# Reshaping a nanobody against a peptidase S26 protein

The target was a peptidase S26 domain-containing protein from rosids.

Target sequence: MRAMMFWRNLEQIGLTAIDLRNMAFSLVKFSCCLHVTATYLVDPSVCRGPSMIPTIGPMTSFLLTERISPRFGKVERGDLVIVQSPENPRKFSCKRLLGLEGDSVTFLVDPKNSDKCETVVVPKGHVWVQGDNIYNSRDSRQLGPVPYGLLQAKVFWRLWPPGGFGPLGKI

Starting nanobody, numbered sequentially along the chain: EVQLVESGGGLVQAGESLRLSCAASGSISVIYRMGWYRQPPGKQREGVAAIGYYGYTTYAESVKGRFAISKANAKNTVYLQMNSLRPEDTAVYYCKVYDEDDDYWGQGTQVTVSS

Structure prediction before any mutation:
């Protein structure tokens, strides 16, 4: 009776130790997945300025972005995207994707002074991006088509301001 | 603070060539786009050719295949090679530069093509 109870206690301790190890392993895997997701896949981003009025106000906004769609070529017309700026590789701007490779994009040349339009066919390996504020944005209307590789992320959610909390992207 | 200096205009005969240049100087940030516009006698100013920061070029249909735009980034200079000139190409040619903040116009250079 004592030997059987002792042996049962050793087995119970061993089973508990294996379960604890497996649980710890699962927690480590989960934490690594969260770390990778938060670091490389989904980022908070700060947006400020007039180029996306009225969609994004001129004051500071906090946005969620994801890098999956641009990396795998899954961006669509109407998506909000983060684009690398030409003057500084560490500067980024938020613009709306209006044209993909092969699309015909019609735009106002000088919206402040004229209603004249131009049409451009987006070349291979490029996209067309514009700010939602047609009067105050430096975008593909001045730069021309932008190389696809400069798309860094897709915006999908607004965190701040609280009145605008929620999904963001499609118009 | 930004100054555009245009050169290369003049009088030529139909079928000949000219090369216009426009050098941008002064307090310029990053140049987003450079281009040429023209104003024919008695007509409104029209776009001729432009080149973007990433090198994409656009041309008016009337000049496509005859004119070539290029740039020298180190000099902040844009060139317009005008080949097979026609009398209807007679105009004042203006350089336009878009930088990060503003648009700038040149003073214009006369190009006259005689038949």

Every structure, and every verdict on binding, came from computation rather than measurement.

## Step 1: G52Y

G52, in the nanobody's CDR2, had no contacts to assign, since the starting design could not be placed reliably on the target. In the prediction, G52Y appeared beneficial to binding and gave the first working design. Y52 rested against target L143 and G144, probably supplying contact surface that glycine lacked.

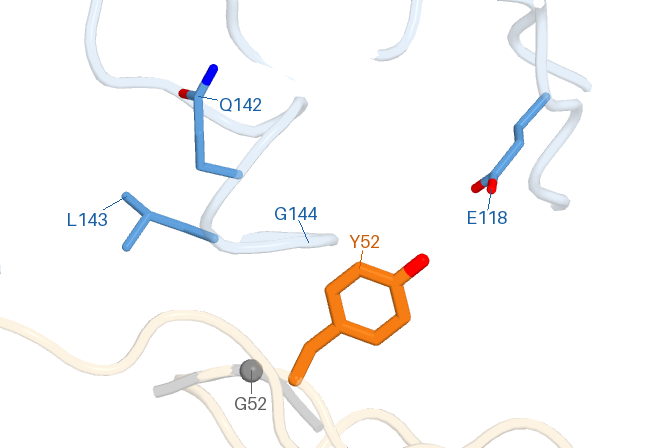
G52Y, with the old residue gray, the new one orange, and target E118, Q142, L143 and G144 blue. In every panel, a dashed line is a polar contact in that particular model; some don't hold up in repeat predictions, and the text doesn't count them.

## Step 2: R33H + Y56R

R33 in CDR1 formed a salt bridge with target E118, while Y56 in CDR2 lay against target V120, P123 and P145. The mutant was expected to bind far less avidly than the working design and was dropped. No reliable pose emerged. Losing the ion pair or bringing charge to a nonpolar patch could each have been responsible.

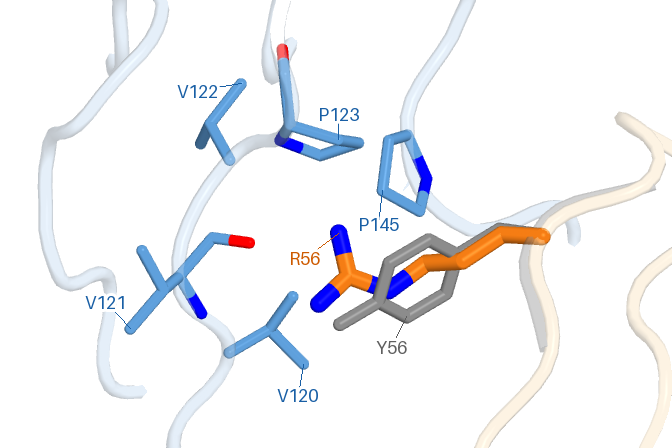
Y56R laid onto the earlier pose, near target V120, P123 and P145.

## Step 3: Y54M + D103Y

Y54 in CDR2 touched target L143, V146, P147 and L150; D103 in CDR3 had no lasting partner. With both replacements in place, the nanobody was predicted to bind far better, and both were kept.

The pose shifted. M54 nestled among target P86, L143, V146 and P147, making a backbone hydrogen bond with that leucine. Y103 met target V109 and D110 and hydrogen-bonded to the valine's backbone. A flexible hydrophobic side chain and a new CDR3 anchor may both have helped.

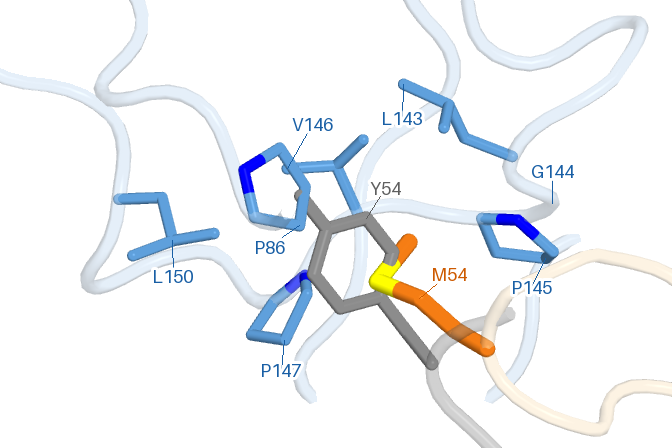
Y54M among target P86, L143, V146, P147 and L150.

## Step 4: Y32L + Y53N

Y32 in CDR1 hydrogen-bonded to target E87 and also touched target R138 and L143. Y53 in CDR2 leaned on target E87 and L143, its backbone bonded to that of target Q142. Computationally, the pair appeared highly detrimental to binding and was discarded. The variant had no dependable pose, perhaps because removing both rings left too little cover for target L143.

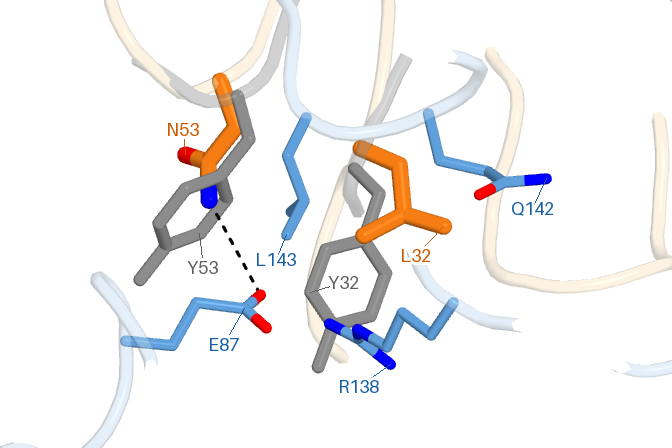
Y32L + Y53N beside target E87, R138, Q142 and L143.

## Step 5: Y56V + Y103H

Y56 covered target V120, P123 and P145 and hydrogen-bonded to the backbone of target V121; Y103 held target V109 and D110. The mutant was predicted to bind much less avidly, so the working design stood. It could not be positioned confidently. Both side chains had shrunk, but this step could not show which loss mattered.

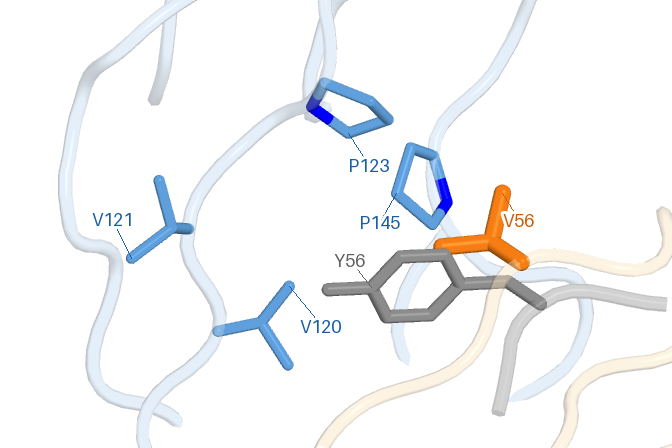
Y56V near target V120, V121, P123 and P145.

## Step 6: Y32L + Y52L + T58N

Y32 touched target E87, R138 and L143, and Y52 lay along target R141 to G144. Both Y52 and T58, also in CDR2, hydrogen-bonded to target E118. With these replacements, modelled binding improved, and all three entered the working design.

L32 contacted target R138, Q142 and L143, L52 touched target Q142 and G144, and N58 preserved the bond to target E118. Nanobody R33 gained contact with target V109 and a hydrogen bond to the backbone of target R141. The leucines may have let their neighbours settle around the target's short helix at S140 to L143, though no replacement was isolated. Tolerance of Y32L here cast suspicion on Y53N in step 4.

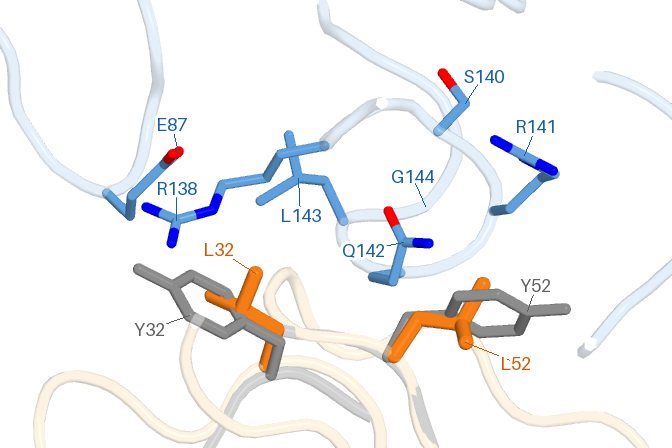
Y52L and Y32L around target E87, R138 and S140 to G144.

## Step 7: L52M

L52 sat against target Q142 and G144. L52M appeared inconsequential for predicted binding, and leucine stayed. M52 kept both contacts and also reached target W128, suggesting that an added contact need not bring a gain.

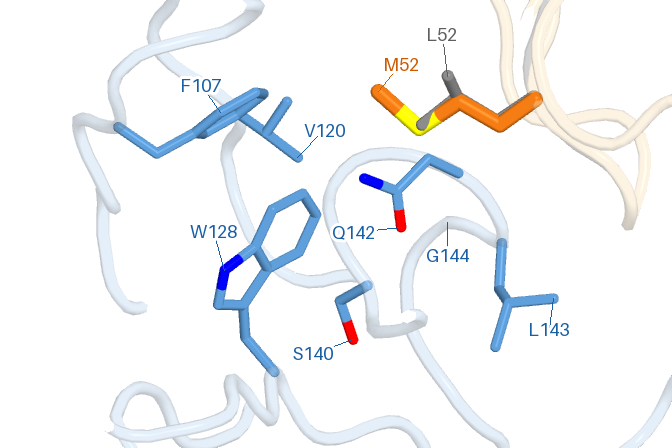
L52M near target W128, Q142 and G144.

## Step 8: R33S

R33 paired with target E118, touched target V109 and Q142, and hydrogen-bonded to the backbone of target R141. The R33S mutant was expected to bind far less avidly and was set aside. No trustworthy pose remained. Serine has neither arginine's reach nor its charge, and this lone replacement suggested that R33H could have sufficed for the loss in step 2.

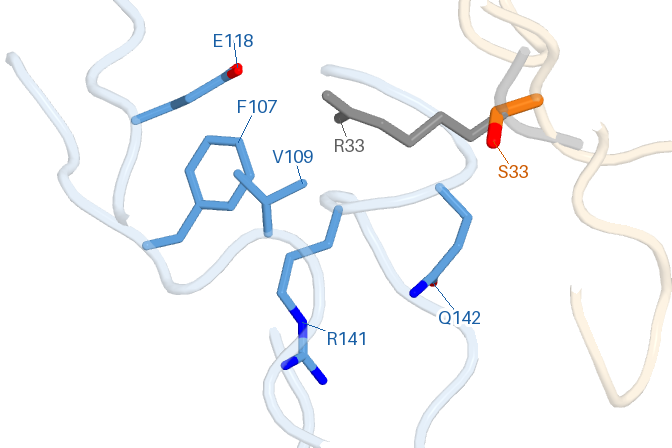
R33S beside target V109, E118, R141 and Q142.

## Step 9: E100Y

E100 in CDR3 hydrogen-bonded to target R138 through its own backbone. With E100Y in place, computed binding was about the same, and glutamate was retained. Y100 kept that bond, leaned on target R138 and hydrogen-bonded to target K91. The backbone interaction, available to either residue, may have been what counted.

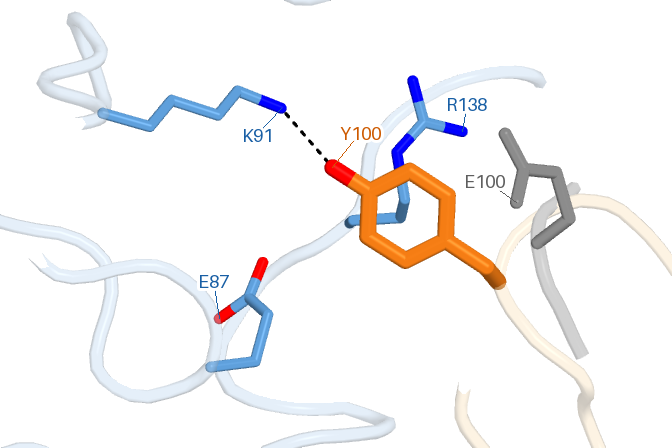
E100Y near target E87, K91 and R138.

## Step 10: L52E + Y98G

L52 touched target Q142 and G144, and Y98 in CDR3 rested on the same glutamine. The pair appeared severely detrimental to predicted binding and was rejected. The variant found no convincing pose. Burying a charge near target E118, stripping a ring from target Q142, or both could explain this.

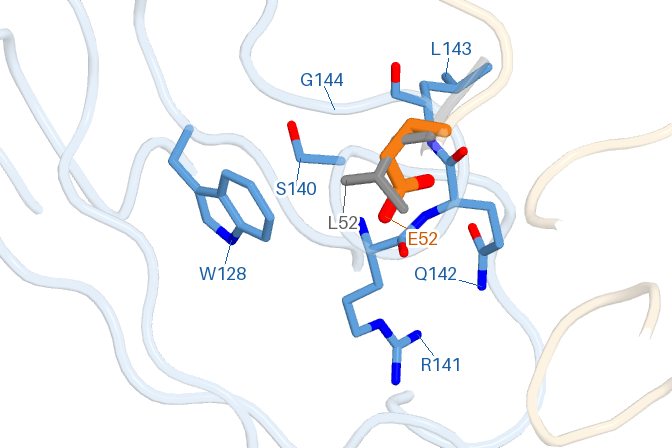
L52E laid onto the earlier pose, near target W128 and S140 to G144.

## Step 11: L52Y + Y98K

The same two nanobody residues, both in contact with target Q142, were replaced differently. This mutant was predicted to bind less avidly than the working design and was not kept.

Y52 touched target F107 and R141 to G144 and hydrogen-bonded to target E118, while K98 still met target Q142. However, L32 lost target L143, and R33 lost target V109 and R141. This mirrored step 6, hinting that tyrosine at 52 crowded R33, although Y98K may have contributed.

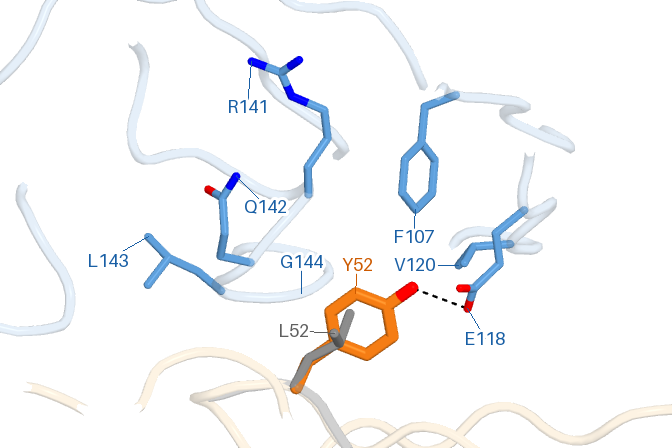
L52Y among target F107, E118 and R141 to G144.

## Step 12: V30H

V30 in CDR1 only grazed target E87. With histidine there, the nanobody was modelled to bind about as before, so valine remained. H30 hydrogen-bonded to target E87, while M54 gained target G144 and Y53 lost target P86. A bond at the rim probably did little more than replace bonds to water.

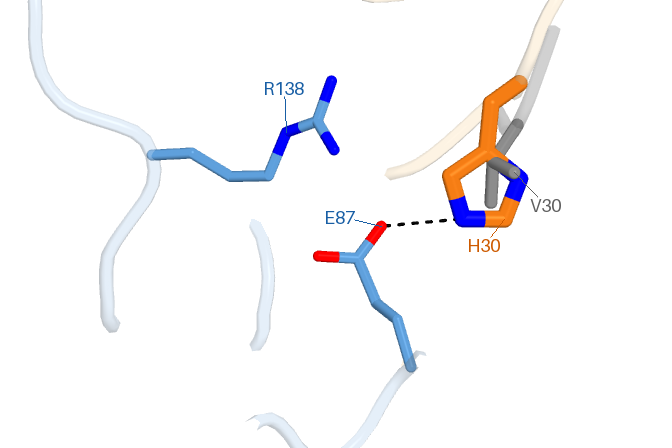
V30H beside target E87 and R138.

## Step 13: M54L + Y56V

M54 contacted target P86, L143, V146 and P147; Y56 covered target V120, P123 and P145. The pair appeared roughly neutral for computed binding and was not adopted. L54 lost only target P147, and V56 kept only target P145. Smaller hydrophobic residues seemed adequate here, which pointed toward Y103H as the problem in step 5.

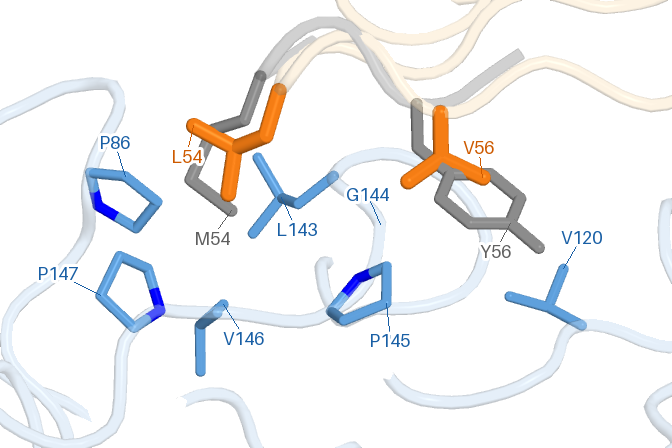
M54L + Y56V against target P86, V120 and L143 to P147.

## Step 14: L52I

L52, lying on target Q142 and G144, was exchanged for its isomer. The mutant was expected to bind far less avidly, and leucine was retained. With no reliable pose, contacts offered no explanation. Isoleucine branches next to the backbone, unlike leucine, methionine or tyrosine, and may have fitted poorly for that reason.

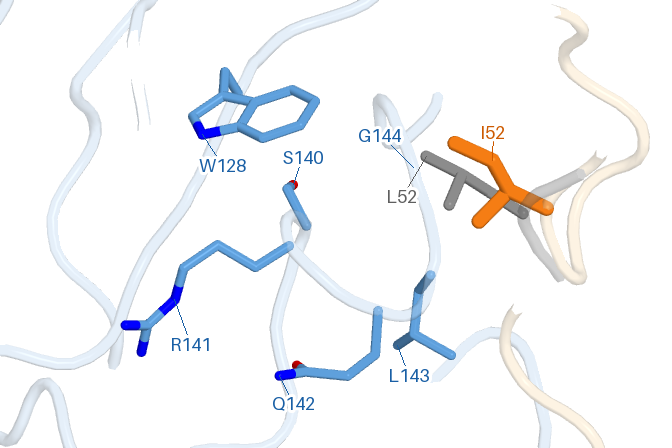
L52I near target W128 and S140 to G144.

## Step 15: Y103A

Y103 lay against target V109 and D110, hydrogen-bonding to the valine's backbone. With alanine in its place, predicted binding was far worse, and tyrosine stayed. A103 made no persistent contact. Despite new contacts at M54 and E100, nanobody L32, Y53 and Y98 each lost a partner, suggesting that the tyrosine steadied the wider interface.

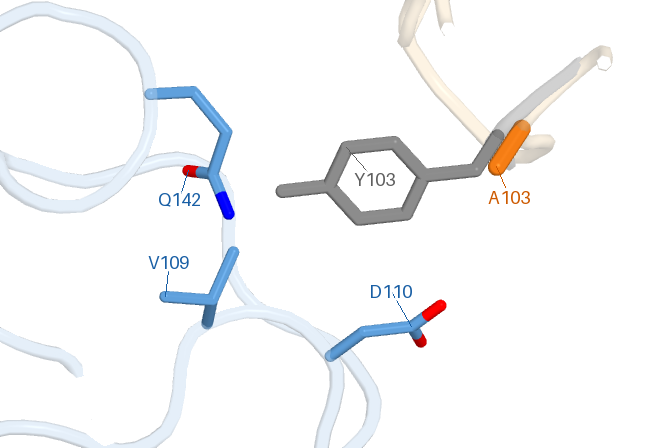
Y103A beside target V109, D110 and Q142.

## The resulting design

The best design came from step 6 and carried Y32L + G52L + Y54M + T58N + D103Y. It was predicted to bind far better than the start, with a confidently modelled interface.

Final sequence: EVQLVESGGGLVQAGESLRLSCAASGSISVILRMGWYRQPPGKQREGVAAILYMGYTNYAESVKGRFAISKANAKNTVYLQMNSLRPEDTAVYYCKVYDEDDYYWGQGTQVTVSS

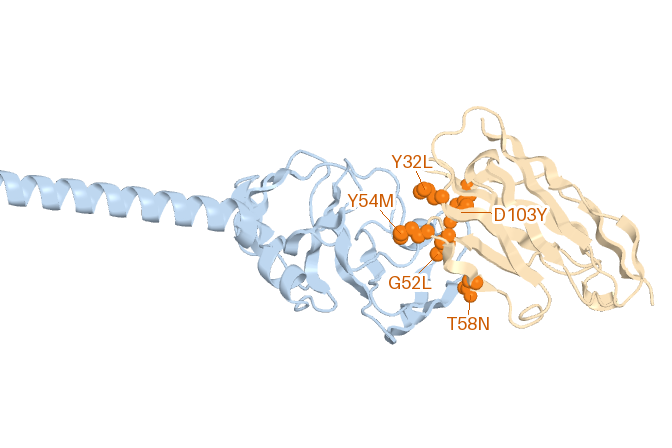
The final complex, with the target pale blue, the nanobody pale orange and the side chains that differ from the start as orange spheres.

## What this target wants from a binder

The predictions favored a nanobody that surrounded target Q142 and L143 and held two anchors: arginine at 33, pairing with target E118, and tyrosine at 103, against target V109 and D110. Trimming either was very costly.

At nanobody position 52 they favored leucine or methionine and strongly disfavored isoleucine. Hydrophobic side chains at 54 and 56 suited the patch around target L143, P145 and V146, with some freedom in size. Leucine at 32 and asparagine at 58 belonged to the best combination, without individual proof of benefit.

Keeping the nanobody's tyrosines at 53 and 98 and avoiding charge at 52 and 56 looked prudent, although that evidence came only from combined replacements. Extra hydrogen bonds from positions 30 and 100 brought no predicted gain.